Biochemist: The target is an archaeal PqqD family protein, or possibly one domain of it: MELEKLYKKGNVARAEDGSLLLVNDDKVAYSVNEVVIMIWDVCNGISFKELVNVIASSSGEDTAQLKPALEGLINEMVEAKLIEIR

The starting binder is a nanobody, numbered sequentially along its chain: QVQLVESGGGLVQAGGSLRLSCTASGRTFGRLIMAWFRQAPGKERDRVSAISSDGGETWYHDSVKGRFTISRDNAKNTVYLQMNSLKPEDTAVYYCAAWPPGRGEYSISRVYWGQGTQVTVSS

Structure prediction before any mutation:
């Protein structure tokens, strides 16, 4: 895990009403919020540890509480083919 | 798994009305946000209207406000779009969409789509 890197996959689709979707390469869409878009967007070859540090710095959240929430999200996004682990 | 089936599309003259229905198969329809999207040829799919799981909150694109009304009947697992004062610009394939409400700030929700129903408004 510490040597593995996270890479975003898919594309953002924005409707004219401001709603946010992430669409994977199989054209499956997921409803997301602005925070999830930011997290997905920073996954450009960083490790999970680096991701936790970036989000903790910007949010001010305690890493002990943030880490399990981010791990859950990343697992969902890997299953959804929105993040690839390499 | 959720399957969505739209009905009620067709050909109508400008100024006329149609009522679209979308019935979801599955056990927990009262837990889904429901929405109508439309896609005209050569354009992106845009959200037309949405309704919260309990029906207490609705949203409308500015281009349909005052003309379209979304409603739901959770006992029948059905969402409706009443379309009044139809214009040729409303011509599109209309898609029903559904997803669960967010579980928190760090989550995603898969969007389920119907196959679409054609609405054609002639002048």
């Amino acid at each position: 895990m510490e040597l593995e890197k996270l890479y975003k996959k898919g594309n953002v689709a924005r409707a004219e009403d401001g709603s946010l979707l992430l669409v994977n390469d199989d054209k499956v869409a997921y409803s997301v919020n602005e925070v999830v878009i930011m997290i997905w967007d920073v996954c450009n070859g960083i490790s999970f540890k680096e991701l936790v540090n970036v989000i903790a710095s910007s949010s001010g959240e305690d890493t002990a509480q943030l880490k399990p929430a981010l791990e859950g999200l990343i697992n969902e996004m890997v299953e959804a083919k929105l993040i690839e682990i390499r | 798994q959720v399957q969505l089936v739209e009905s009620g599309g067709g050909l109508v003259q400008a100024g006329g009305s149609l009522r679209l229905s979308c019935t979801a198969s599955g056990r927990t329809f009262g837990r889904l946000i429901m929405a109508w999207f439309r896609q005209a040829p050569g354009k992106e799919r845009d959200r037309v209207s949405a309704i919260s799981s309990d029906g207490g909150e609705t949203w409308y694109h500015d281009s349909v406000k005052g003309r379209f009304t979304i409603s739901r009947d959770n006992a029948k697992n059905t969402v409706y779009l009443q379309m009044n004062s139809l214009k040729p610009e409303d011509t599109a394939v209309y898609y029903c969409a559904a997803w669960p409400p967010g579980r928190g700030e760090y989550s995603i929700s898969r969007v389920y789509w119907g196959q679409g129903t054609q609405v054609t408004v002639s002048s």

Where do they meet?

Structural biologist: Mostly through the nanobody's CDR3, which runs along the target's A29–S31 strand and reaches a largely hydrophobic helical surface including V35, I39, L70 and L73. Acidic E61 and E76 lie nearby. All structures and binding outcomes here are computed, with outcomes judged from the predicted interfaces rather than measured.

Biochemist: What happens with E105D, I108L and S109P in CDR3?

Structural biologist: The variant ranks worse and cannot be placed reliably. Originally, I108 rests against the target's Y30, V32, E76 and M77, while S109 forms a backbone hydrogen bond with target S31. Proline lacks an amide hydrogen and could disrupt that pairing, but no substitution is isolated.

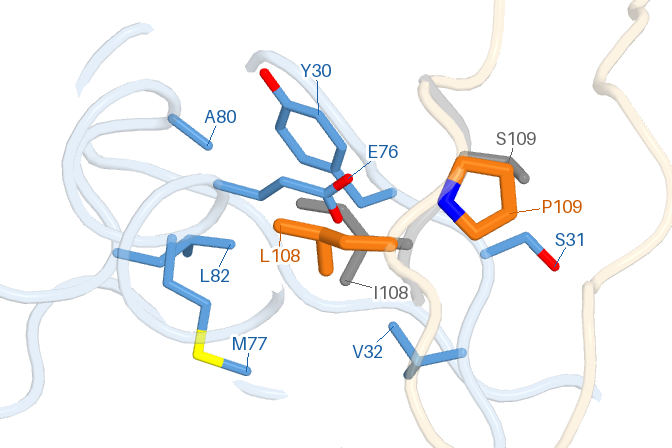
I108L and S109P near target Y30, S31, V32 and M77, with old side chains gray, new ones orange and target residues blue. Dashes in these pictures mark polar contacts in a single prediction; only those that persist from model to model count as bonds in the text.

Biochemist: And E105P alone?

Structural biologist: Predicted binding is stronger. Proline keeps the backbone hydrogen bond to target N33, gives up contact with V35, and removes a negative charge close to the target's E61. Relief of that repulsion is a likely explanation. This becomes the parent sequence.

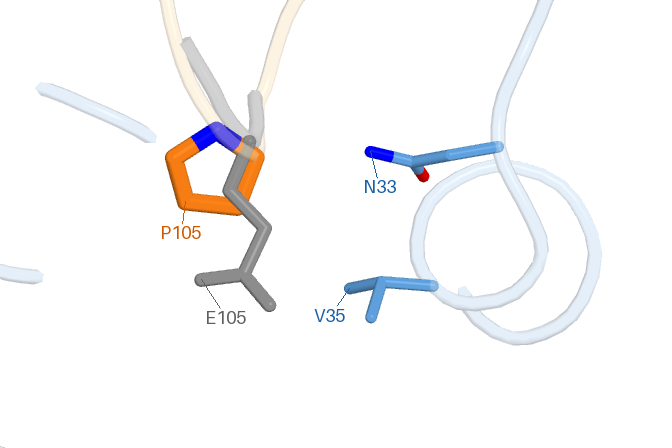
E105P beside target N33 and V35.

Biochemist: What about R103Y, G104K and R110I?

Structural biologist: Predicted affinity is far lower, with no dependable binding geometry. In the parent sequence, R103 forms a salt bridge with target E76, G104 grazes N33, and R110 lies against V28 and Y30. Losing the bridge or crowding the glycine position might contribute.

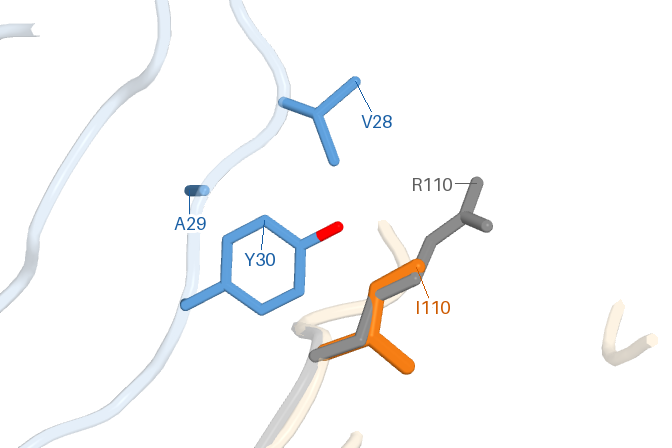
R110I beside target V28, A29 and Y30.

Biochemist: How does P100L fare, also in CDR3?

Structural biologist: It ranks better and is carried forward. Neither residue touches the target consistently, so contacts don't explain the gain. Replacing proline may let the loop settle differently.

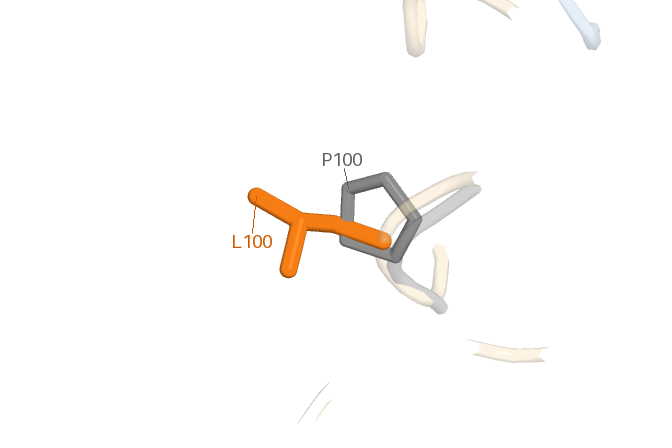
P100L, with no target residue close enough to draw.

Biochemist: What of M34L in CDR1, G56S in CDR2 and G102L in CDR3?

Structural biologist: The modelled interaction gets stronger, and all three join the parent sequence. L102 now nestles against target V32 and N33, where glycine made no lasting contact, although I108 loses its backbone hydrogen bond to target E76. Binder positions 34 and 56 have no persistent contact before or after. The added hydrophobic packing is a plausible cause, but the credit belongs to the set.

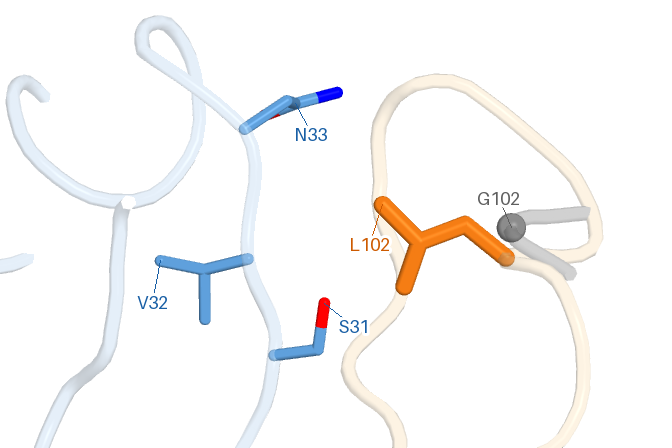
G102L beside target S31, V32 and N33.

Biochemist: Suppose we take L102Y, G104L and S109N.

Structural biologist: That is predicted to destabilize the complex greatly, leaving its arrangement uncertain. The original residues sit against the target's S31–N33 stretch, and every replacement is larger. Crowding is possible, though I can't assign it to one position.

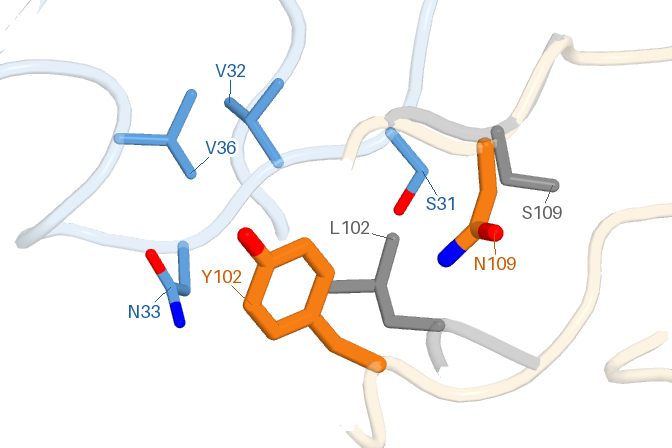
L102Y and S109N near target S31, V32, N33 and V36.

Biochemist: What does Y106S do?

Structural biologist: Predicted binding is much weaker. This CDR3 tyrosine contacts the target's V35, I39, L66, A69, L70 and L73, and hydrogen-bonds to E61. Serine retains only the L73 contact. The pocket seems to need a large ring to fill it, and serine's hydroxyl is on too short a side chain to substitute for tyrosine's.

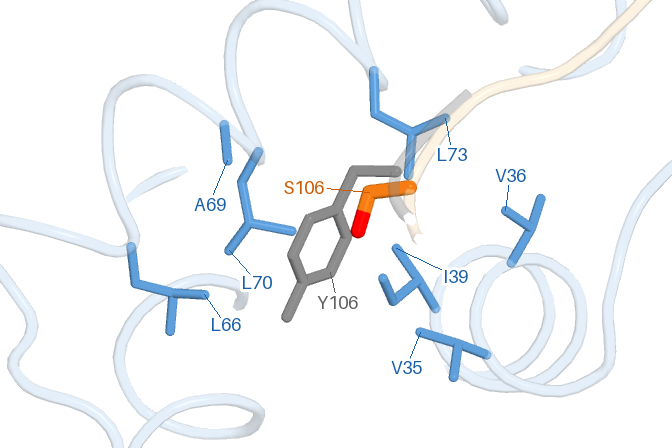
Y106S among target V35, I39, L66, A69, L70 and L73.

Biochemist: And I108A?

Structural biologist: It ranks worse. Isoleucine fits against target Y30, V32, E76 and M77, whereas alanine only skims the area and no longer reaches M77. The smaller side chain probably leaves this hydrophobic patch underfilled.

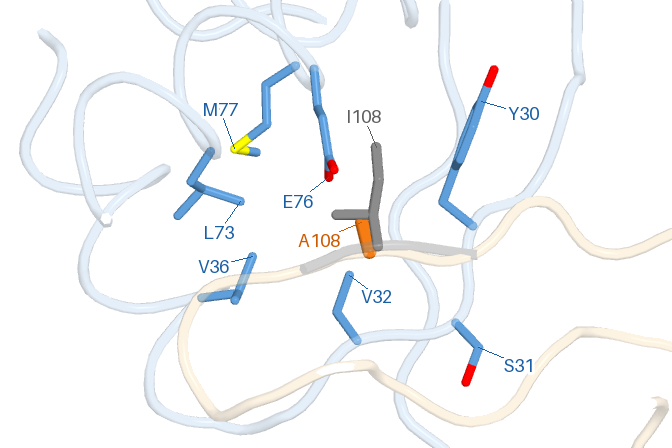
I108A near target Y30, V32, E76 and M77.

Biochemist: What if W59R in CDR2 accompanies G104S and Y106S?

Structural biologist: Predicted affinity is lower. W59's contact with target D17 disappears, S104 brushes N33 as glycine did, and S106 makes only glancing contact with V35, V36 and L73. Meanwhile, the binder's H61 gains packing and a hydrogen bond with target E16. The missing tyrosine probably hurts again, but it is unclear why the drop is smaller than with Y106S alone.

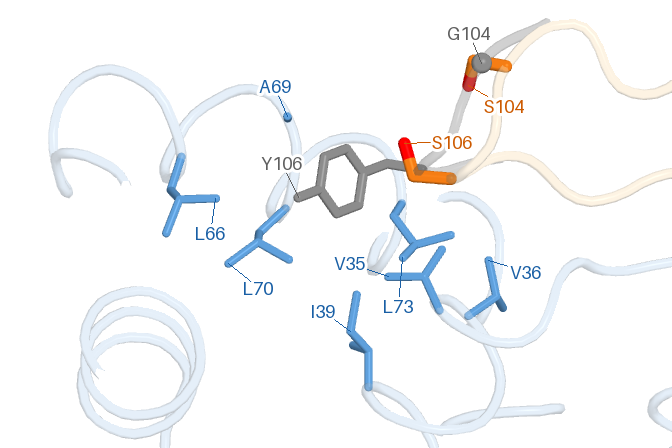
Y106S and G104S, with target V35, I39, L70 and L73.

Biochemist: How about R110L?

Structural biologist: Predicted binding is essentially unchanged, so the parent sequence keeps arginine. Leucine maintains contact with target Y30 and loses V28. That suggests a nonpolar stretch of side chain is enough here, without the positive charge.

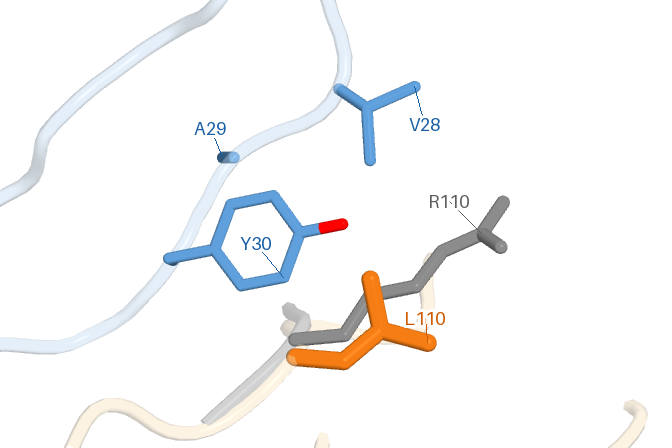
R110L beside target V28, A29 and Y30.

Biochemist: And I108P?

Structural biologist: The modelled interaction gets far weaker. Proline still meets target Y30 and E76 but loses V32 and M77, and a new hydrogen bond from binder H61 to target E16 doesn't compensate. Like alanine, it probably underfills the patch, and it may also strain the backbone next to the strand pairing.

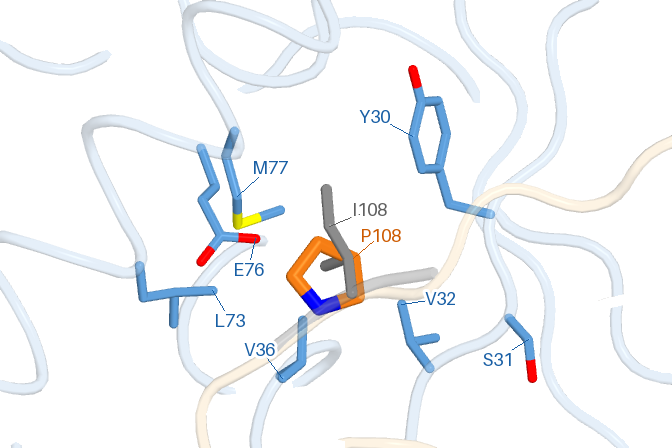
I108P near target Y30, V32, E76 and M77.

Biochemist: What comes of P105M?

Structural biologist: It ranks about the same, and proline stays. Methionine preserves the backbone hydrogen bond to target N33 and restores contact with V35. Since two such different uncharged residues do equally well, the earlier gain probably came from removing glutamate's charge rather than from proline's rigidity.

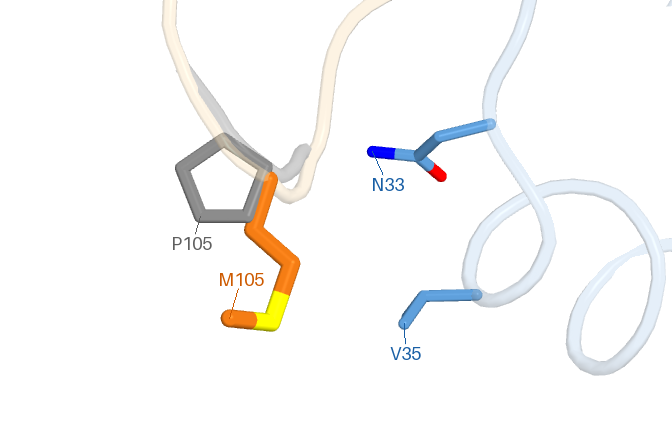
P105M beside target N33 and V35.

Biochemist: What about S109G, R110W and V111I?

Structural biologist: Predicted affinity falls sharply, and the nanobody has no trustworthy placement. In the parent sequence, this segment pairs backbone to backbone with the target strand, S109 with S31 and V111 with A29. V111's side chain also touches A29, Y30 and S31. Glycine's flexibility or the added bulk beside it could upset that fit.

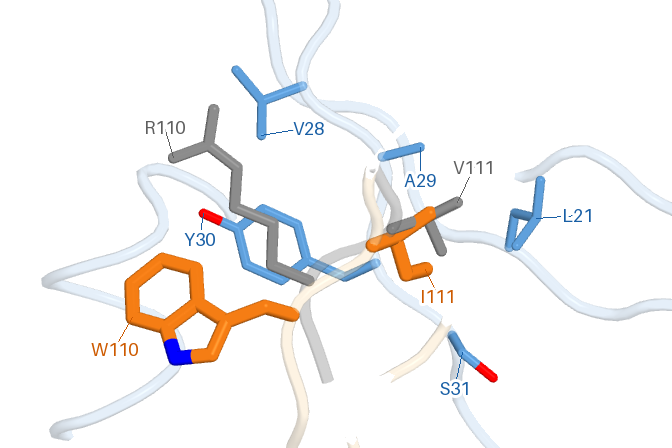
V111I and R110W, laid onto the earlier design's pose, near target L21, V28, A29, Y30 and S31.

Biochemist: And S109D by itself?

Structural biologist: Predicted binding is weaker. The backbone hydrogen bond to target S31 survives, so the contacts offer no clear explanation. A negative charge may be unwelcome on this acidic target, or aspartate may suit a strand less well.

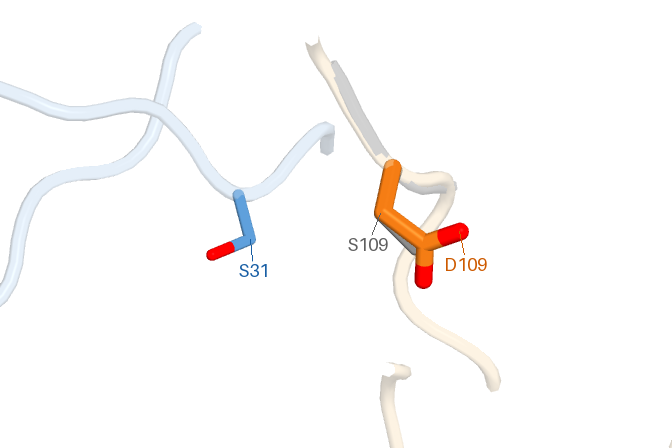
S109D beside target S31.

Biochemist: What happens with Y106I, S107K and S109M?

Structural biologist: The variant ranks far worse, without a credible docked arrangement. It replaces the pocket-filling tyrosine, lengthens S107 where it lightly touches target V36, L73 and E76, and alters the residue paired with S31. Losing the ring is a reasonable suspect, given Y106S, but the effects can't be separated.

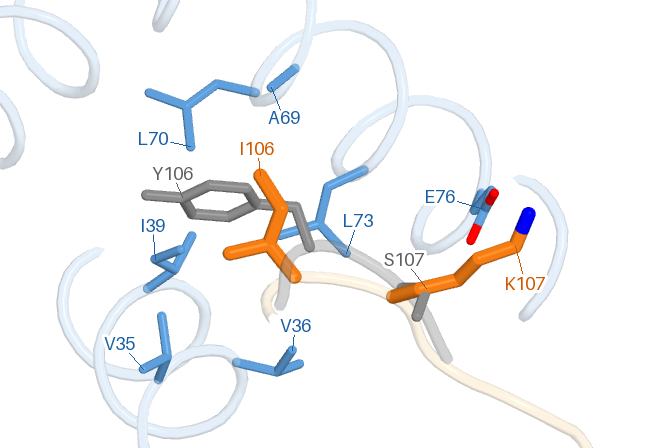
Y106I and S107K near target V35, V36, I39, L73 and E76.

Biochemist: And G104S alone?

Structural biologist: The modelled interaction holds about level, so glycine remains. Its faint contact with target N33 disappears, suggesting that contact matters little and a small side chain is tolerated.

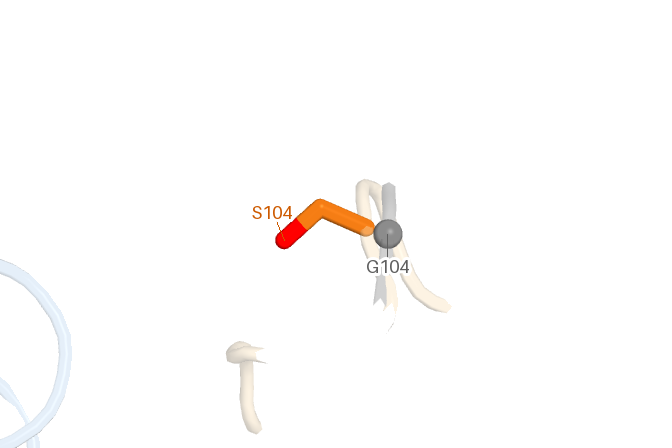
G104S, with no target residue close enough to draw.

Biochemist: Which design is best overall?

Structural biologist: The one carrying M34L, G56S, P100L, G102L and E105P: QVQLVESGGGLVQAGGSLRLSCTASGRTFGRLILAWFRQAPGKERDRVSAISSDGSETWYHDSVKGRFTISRDNAKNTVYLQMNSLKPEDTAVYYCAAWLPLRGPYSISRVYWGQGTQVTVSS

It ranks far better than the start, though its predicted interface is only moderately confident.

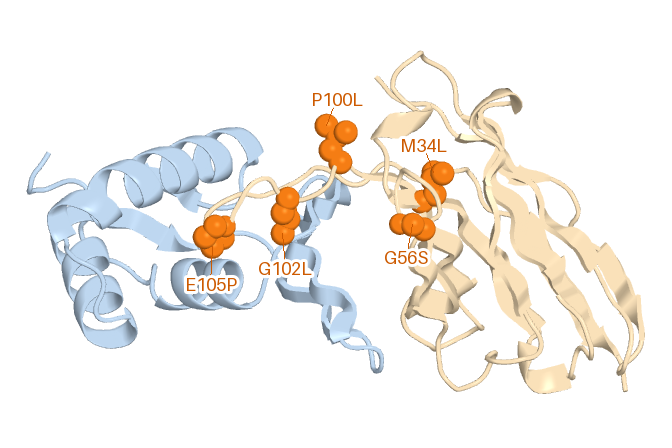
The final complex, with the target pale blue, the binder pale orange and side chains that differ from the start as orange spheres.

Biochemist: So what does this target want from a binder?

Structural biologist: The predictions favor tyrosine at binder position 106, filling the helical pocket and bonding to target E61, and a substantial hydrophobic residue like isoleucine at 108, against target V32 and M77. They favor keeping S109 and V111 paired with the target strand, and an uncharged residue at 105.

Leucine suits 100, and leucine at 102 adds packing, though its benefit is never isolated. Position 110 accepts arginine or leucine, and 104 glycine or serine. At the edges, binder R47 forms a salt bridge with target D17 and a hydrogen bond with S19, while W59 and W99 touch D17 and S31, respectively. The changes to avoid, on these predictions, are shrinking 106 or 108, proline at 108, and acidic residues at 105 or 109.